# Mutating a minibinder against a CHRD domain-containing protein

The target is a CHRD domain-containing protein from Chryseobacterium lacus, possibly a single domain of it.

Target sequence: MKRINTSAKKVRIGLLLMLTAAVGVWSSCKERDEDPNESVSVLFNVTGSPGVQLKAVVTQIGTVQGTVYNFTPPGNTWSSQPQIIDTSVGAVHLSMTGQGASADSRAVLSIWINGEKKTSDTVKGINLMGKSVVSFLK

Starting binder sequence: MSEKLREKLERVAKESDDIIDKAAAYVALGEAPITFLKGLLYPSFSKEERKRIAKRIEELLEYPDEYAKEMIKILLQ

Computed backbone of the complex, before any changes:
């Protein structure tokens, strides 16, 4: 009883640890499909030069649309709140229209992923229209 | 789409003083989702202006693809 119980515990514990490690490895390997999907933070920004009047901003996250038609004075800039998304949505899009004060008026569209600027698209003129996109597809 | 056509469309989108041309060029470039039409173009233009955009897309493209055809269809609703 004592000798068998003591030896059996040490051998059984060793075998369980080895079996547990092997099962853990196999289970992990079985479920290691290369799915590049992850959670990221997205922020959309439109920055127009002084005197630009933003008219519309449209965002899209996968198939979900956001729209903005009213802007806080002076009305030349707009920024979304950061939001957490899953990259399985495939892409995010930003588009805008605005009225420039002159032919030299500009607007910069930018999309920020995890605090890093991924796009910077500049448009110019009295009639401002732009779009920007980040694709997560490979 | 040929490189020459893409360069022309990008120039129209950036440089035209005509908002109808700009809208048509962005659609013709082909990377905007349907929500671009519904959220931006459809609310921003009158029915008459949308007809002008649709016609201009056809003028800018020699062979409209299925995306362009669907965008034109939505614009004309």
């Amino acid at each position: 009883m004592k000798r068998i119980n003591t030896s059996a515990k040490k051998v059984r514990i060793g075998l369980l640890l080895m079996l547990t490690a092997a099962v853990g490895v196999w289970s992990s390997c079985k479920e290691r499909d290369e799915d590049p999907n992850e959670s990221v933070s997205v922020l959309f920004n439109v920055t127009g030069s002084p005197g630009v009047q933003l008219k519309a901003v449209v965002t899209q996250i996968g198939t979900v649309q956001g729209t903005v038609y009213n802007f806080t004075p002076p009305g030349n800039t707009w920024s979304s709140q950061p939001q957490i998304i899953d990259t399985s949505v495939g892409a995010v899009h930003l588009s805008m229209t605005g009225q420039g004060a002159s032919a030299d008026s500009r607007a910069v569209l930018s999309i920020w992923i995890n605090g890093e600027k991924k796009t910077s698209d500049t448009v110019k003129g009295i009639n401002l229209m732009g779009k920007s996109v980040v694709s997560f597809l490979k | 789409m040929s490189e020459k056509l893409r360069e022309k469309l990008e120039r129209v989108a950036k440089e035209s003083d005509d908002i109808i041309d700009k809208a048509a060029a962005y659609v013709a470039l082909g990377e905007a989702p349907i929500t671009f039409l519904k959220g931006l173009l459809y609310p921003s233009f009158s029915k008459e202006e949308r007809k002008r955009i649709a016609k201009r897309i056809e003028e800018l493209l020699e062979y409209p693809d299925e995306y362009a055809k669907e965008m034109i269809k939505i614009l004309l609703q």

Every structure and binding outcome here is a computed prediction, not a measurement.

## 1. T35E/G39A

Binder Thr35 hydrogen-bonds to target Gln60 and contacts Gln65, while Gly39's backbone bonds to target Tyr69. If T35E/G39A were adopted, would it be worth keeping for binding?

Result: Not especially; predicted binding barely changes. Glu35 trades the Gln60 bond for a backbone bond to Gln65, and Ala39 reaches target Val58, so gains and losses may cancel. The starting design remains the parent sequence, which only a predicted improvement replaces.

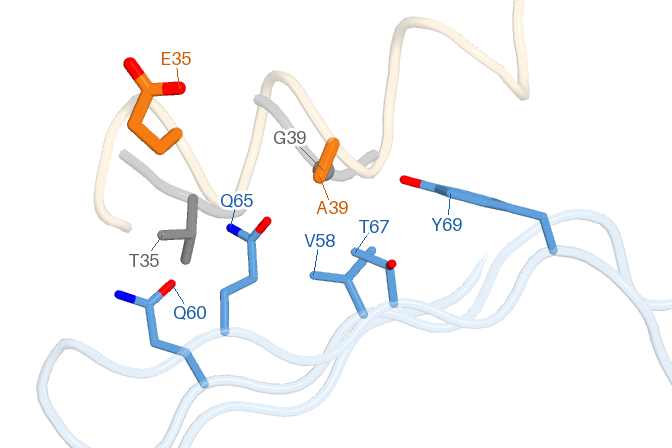
T35E/G39A near Val58, Gln60 and Tyr69, with old side chains gray, new ones orange and target residues blue. In every panel, a dashed line is a polar contact in that particular model; a bond that most other predictions lack is treated as absent in the text.

## 2. A23V/F36Q

Binder Ala23 rests against target Met129, and Phe36 against target Ser95. Is A23V/F36Q likely to strengthen binding?

Result: No, it is predicted to weaken it. No reliable bound arrangement emerges, so neither mutation can be singled out.

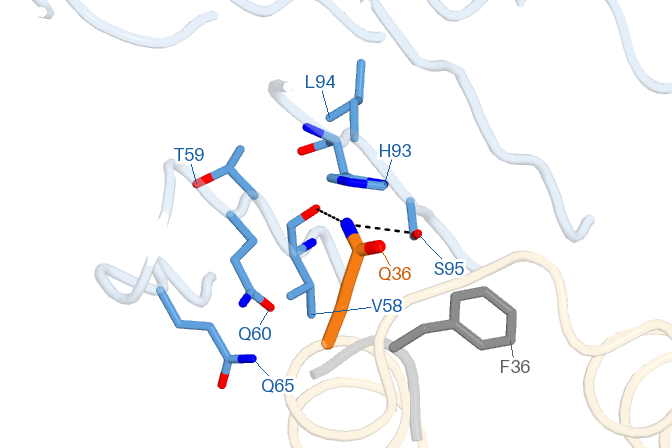
F36Q near target Val58, Gln60 and Ser95.

## 3. L37W

Leu37, in the binder's third helix, has no consistent contact with the target. L37W: keep or toss?

Result: Keep; predicted binding improves greatly, and this becomes the parent sequence. Trp37 lies against target Lys131, while neighboring Phe36 gains contacts with target Val58 and Gln60. The broad indole ring probably spans a gap leucine cannot, covering lysine's hydrocarbon stem.

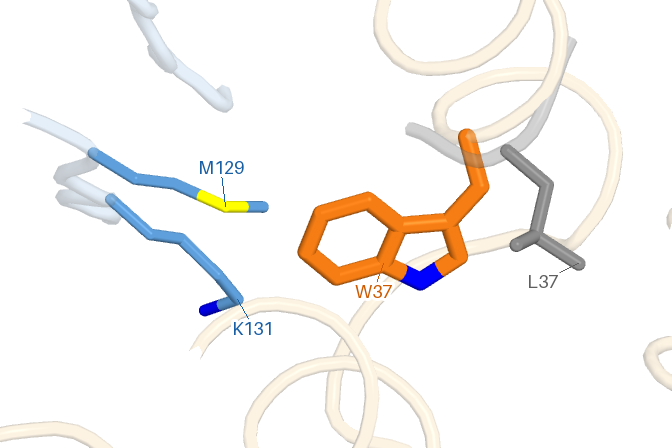
L37W beside target Met129 and Lys131.

## 4. A32E/F36L

Binder loop residue Ala32 grazes target His93 and Lys131, while Phe36 lies across Val58, Gln60 and His93 through Ser95. You need a binder at least as good as the parent sequence. Does A32E/F36L clear that bar?

Result: Yes, it is predicted to surpass it, and both mutations carry forward. Glu32 hydrogen-bonds to His93 and forms a salt bridge with Lys131. Leu36 retains His93, Ser95 and a backbone bond to Gln60. Either mutation could be responsible.

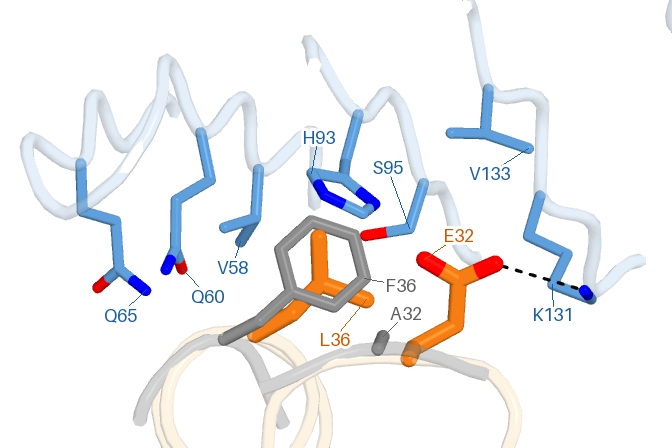
A32E/F36L near target His93, Ser95 and Lys131.

## 5. Y26M/E32H

Binder Tyr26 hydrogen-bonds to target Met129's backbone and touches Lys131, while Glu32 engages His93 and Lys131. Does Y26M/E32H make the binder less effective?

Result: Yes, it is predicted to be less effective. Met26 keeps its packing but not the hydrogen bond, His32 still bonds to His93 but lacks the salt bridge, and binder Trp37 leaves Lys131. Any of these losses could contribute.

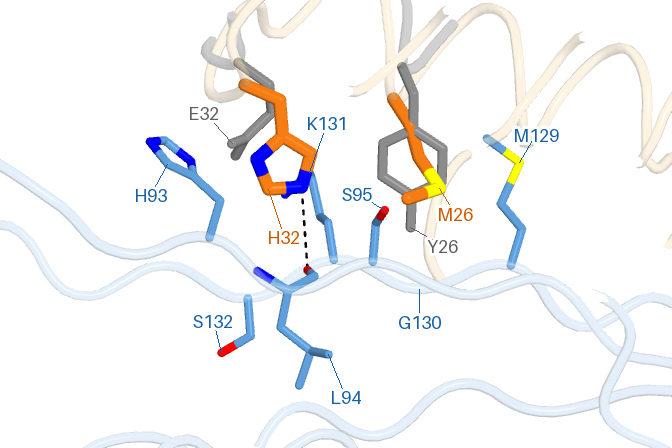
Y26M/E32H near target His93, Met129 and Lys131.

## 6. E32A

Binder Glu32 bonds to target His93 and pairs with Lys131. Would E32A be worth adopting?

Result: Not especially; predicted binding is about the same, so Glu32 stays. Ala32 still touches Lys131 but makes neither polar interaction. These therefore seem dispensable, which points to F36L as the main gain in mutant 4 and casts suspicion on Y26M in mutant 5.

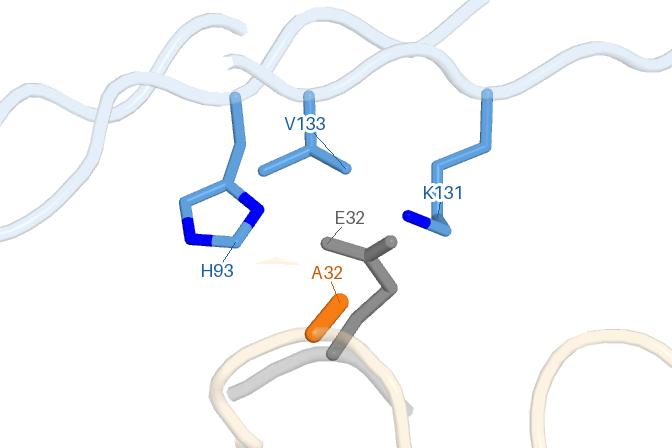
E32A beside target His93 and Lys131.

## 7. L41E

Leu41, in the binder's third helix, contacts target Met129. Is L41E likely to strengthen binding?

Result: No, predicted binding is far weaker. Glu41 finds no lasting contact, and the binder docks differently. A charge is probably costly beside methionine's nonpolar side chain.

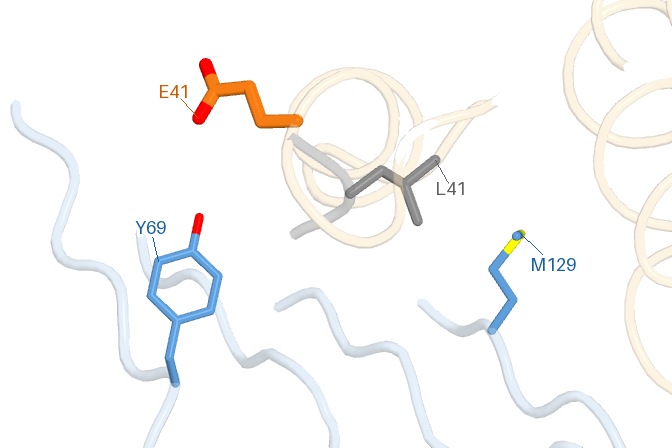
L41E with target Tyr69 and Met129.

## 8. L40S/L41P

Binder Leu40 nestles among target Ala56, Val58, Ser95, Met96 and Thr97, and Leu41 meets Met129. L40S/L41P: keep or toss?

Result: Toss; predicted binding worsens sharply, with no dependable docking arrangement. Serine removes nonpolar bulk and proline can disrupt a helix, so either could be the cause.

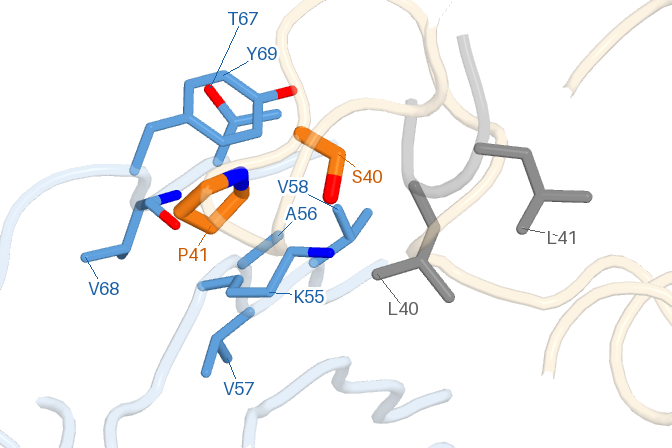
L40S/L41P laid onto the earlier design's pose, near target Ala56, Val58 and Tyr69.

## 9. G39A

Binder Gly39 touches the target through a backbone bond to Tyr69. Does G39A at least match the parent sequence?

Result: Yes, it is predicted to surpass it, and it carries forward. Ala39 keeps that bond and adds a methyl group against target Val58; alanine also tends to stabilize helices. In mutant 1, T35E or the different parent sequence may have masked the benefit.

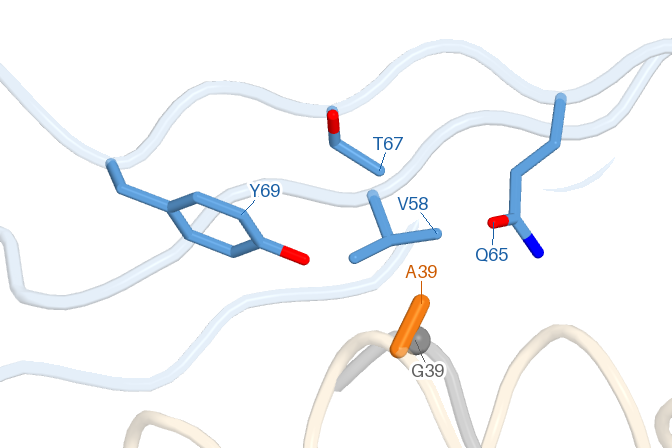
G39A near target Val58 and Tyr69.

## 10. L36H

Binder Leu36 sits against target His93 and Ser95. Does L36H make the binder less effective?

Result: No, it is predicted to be about equally effective, and Leu36 stays. His36 touches target Val58 and hydrogen-bonds to Gln60 and Ser95, but binder Thr35 loses its own Gln60 bond. This partly polar patch appears to accept either side chain.

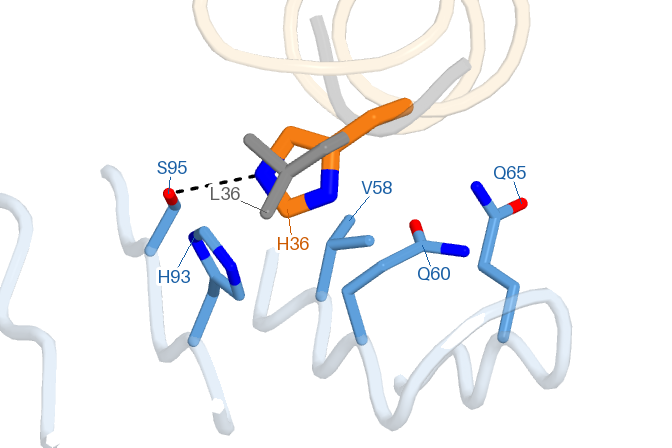
L36H near target Val58, Gln60 and Ser95.

## 11. L40I/L41F

Binder Leu40 fills the patch around target Val58 and Thr97, while Leu41 now only brushes Met129. Would L40I/L41F be worth adopting?

Result: No, predicted binding declines. Phe41 contacts Met129, but Ile40 misses Thr97 and binder Trp37 loses Lys131. Both replacements are nonpolar, so shape probably matters at one or both positions.

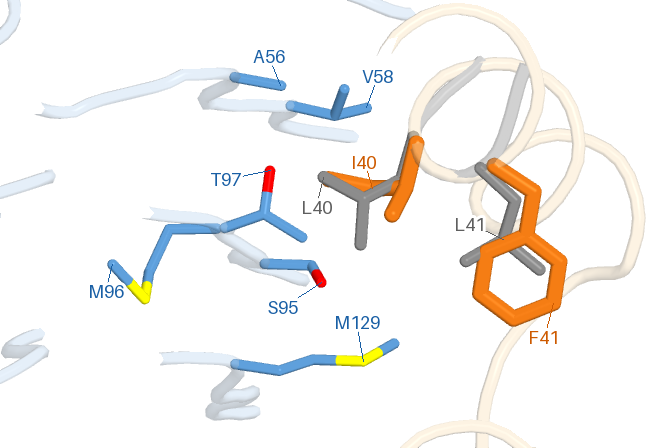
L40I/L41F near target Val58, Thr97 and Met129.

## 12. L40K

Binder Leu40 covers target Ala56, Val58 and Ser95 through Thr97. Is L40K likely to strengthen binding?

Result: No, it is predicted to weaken it greatly. Lys40 hydrogen-bonds to Ser95 and touches Thr97 but abandons Ala56, Val58 and Met96. One hydrogen bond probably cannot repay the lost packing and the charge placed on a largely nonpolar patch.

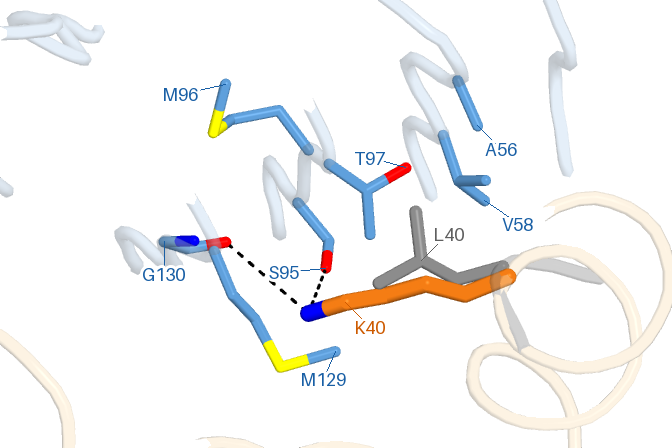
L40K near target Ala56, Val58, Ser95 and Thr97.

## 13. T35Y

Binder Thr35 hydrogen-bonds to target Gln60 and has a backbone bond to Gln65. T35Y: keep or toss?

Result: Either; predicted binding hardly changes, so Thr35 stays. Tyr35 retains only the backbone bond. Together with mutant 1, this suggests the side chain here matters little.

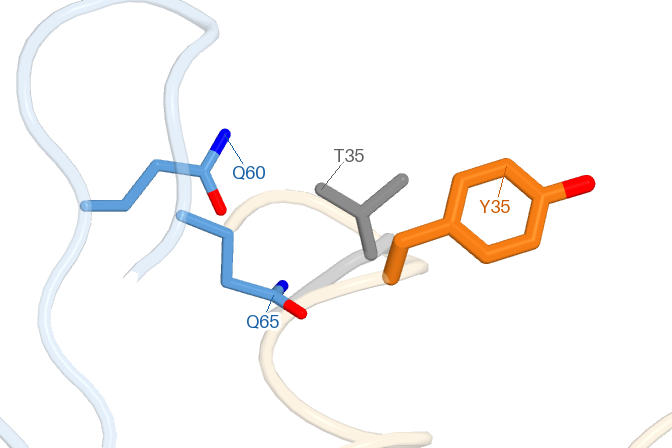
T35Y beside target Gln60 and Gln65.

## 14. P43L/S44L

In the binder's third helix, Pro43 meets target Tyr69 and Ser44 hydrogen-bonds to Thr97. Does P43L/S44L at least match the parent sequence?

Result: No, it is predicted to fall far short. Leu43 loses Tyr69 and only skims nearby residues. Leu44 touches target Ala56 and Thr97 without the hydrogen bond, and binder Leu40 loses Ala56. The added bulk at either position may crowd the helix out of place.

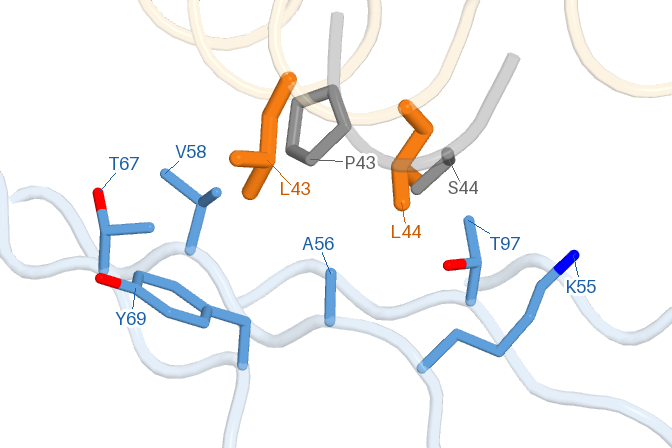
P43L/S44L near target Ala56, Tyr69 and Thr97.

## 15. E31F

Binder loop residue Glu31 forms a salt bridge with target Lys131. Does E31F make the binder less effective?

Result: Yes, predicted binding is much weaker. Phe31 scarcely reaches target His93 or Lys131, and binder Trp37 loses Lys131 too. Glu31 may hold the lysine where tryptophan can cover it. Mutant 6 tolerates losing this salt bridge while keeping Glu31, however, so the bridge alone may not explain the drop.

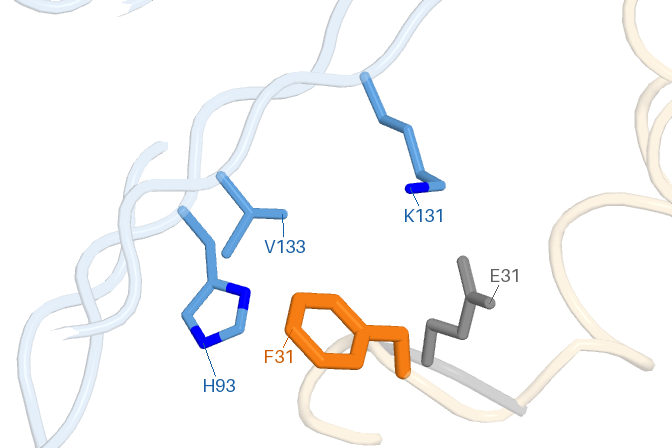
E31F near target His93 and Lys131.

## 16. P33N

Binder loop residue Pro33 leans on target Gln60 and His93. Would P33N be worth adopting?

Result: No, predicted binding declines. Asn33 makes only glancing contact with Gln60 and Gly62, and binder Thr35 loses its Gln60 bond. Proline's rigid ring probably both supplies packing and positions the start of the next helix.

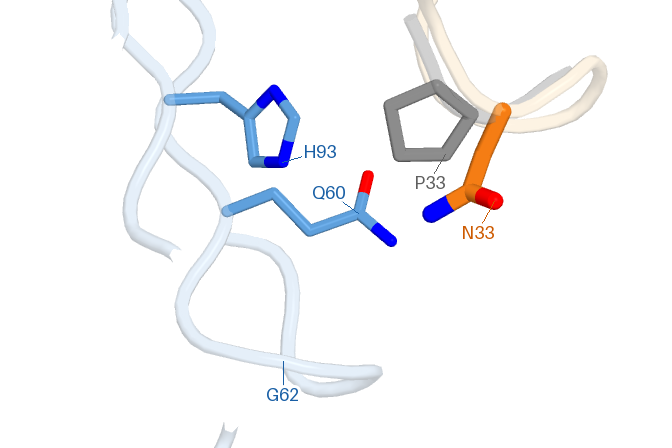
P33N near target Gln60, Gly62 and His93.

## 17. K22R

Lys22, in the binder's second helix, just grazes target Asn127. Is K22R likely to strengthen binding?

Result: No, it is predicted to be neutral, and Lys22 stays. Arg22 hydrogen-bonds to the backbone of target Lys124 and Asn127. Such bonds at an interface's edge may do little more than replace bonds to water.

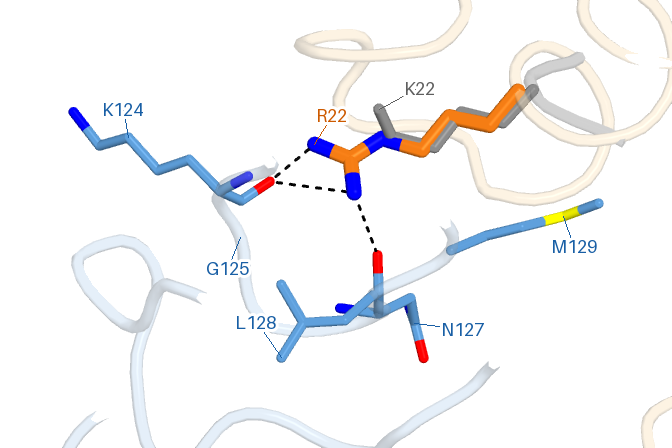
K22R near target Lys124 and Asn127.

## 18. P43A

Binder Pro43 lies against target Tyr69. P43A: keep or toss?

Result: Keep; predicted binding improves, and this becomes the parent sequence. Ala43 retains the Tyr69 contact, although binder Ala39 loses its bond there, so the contacts do not clearly explain the gain. Alanine may relieve proline's strain on the helix without the bulk of mutant 14's leucine.

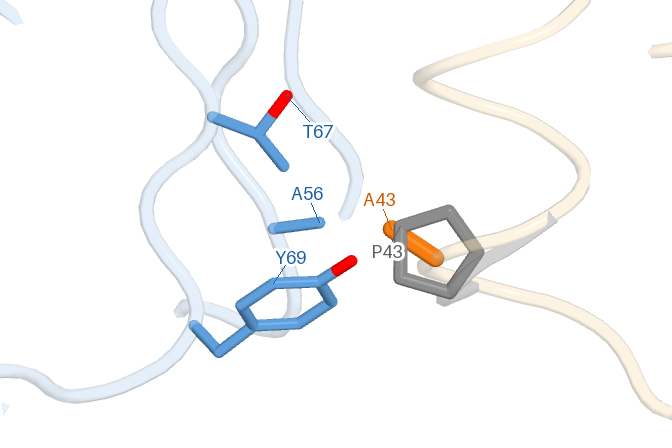
P43A near target Ala56, Thr67 and Tyr69, with the old binder laid onto the new pose.

## 19. G30F

Binder loop residue Gly30 has no regular contact with the target. Does G30F at least match the parent sequence?

Result: No, it is predicted to fall short. Phe30 also stays clear of the target, and binder Pro33 loses target Gln60. The loop may need a backbone turn that glycine adopts more easily.

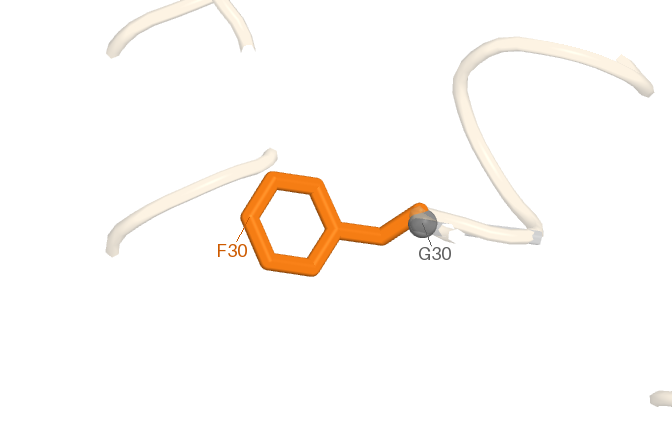
G30F, with no target residue close enough to be drawn.

## What this target wants from a binder

The best design is mutant 18, carrying A32E/F36L/L37W/G39A/P43A. Its interface is modelled with confidence, and it is predicted to bind far better than the starting design.

Final binder sequence: MSEKLREKLERVAKESDDIIDKAAAYVALGEEPITLWKALLYASFSKEERKRIAKRIEELLEYPDEYAKEMIKILLQ

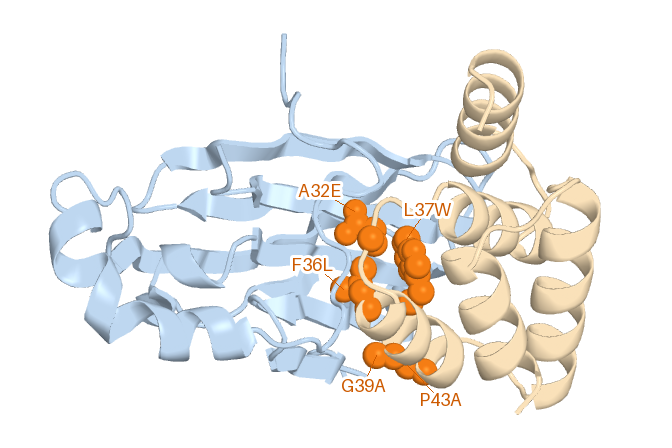
The final complex, with the target pale blue, the binder pale orange and side chains that differ from the start as orange spheres.

The predictions favor a binder whose third helix lies closely against the target's strands. That means leucine at 40 over target Ala56, Val58 and Thr97, tryptophan at 37 against Met129 and Lys131, and leucine or histidine at 36 near Ser95. Small, helix-friendly alanines suit 39 and 43, facing target Val58 and Tyr69.

In the binder's loop, they favor keeping Gly30, Glu31 beside target Lys131, and Pro33 against Gln60 and His93. Binder Tyr26 and Ser44 hydrogen-bond to the target and seem worth retaining, though each is changed only alongside another mutation. Positions 22, 32 and 35 tolerate some variation.

The predictions argue against charges at 40 or 41, phenylalanine at 30 or 31, and enlarging 43 and 44 together. On this target, an extra hydrogen bond alone does not reliably improve predicted binding, and well-fitted packing appears to count for more.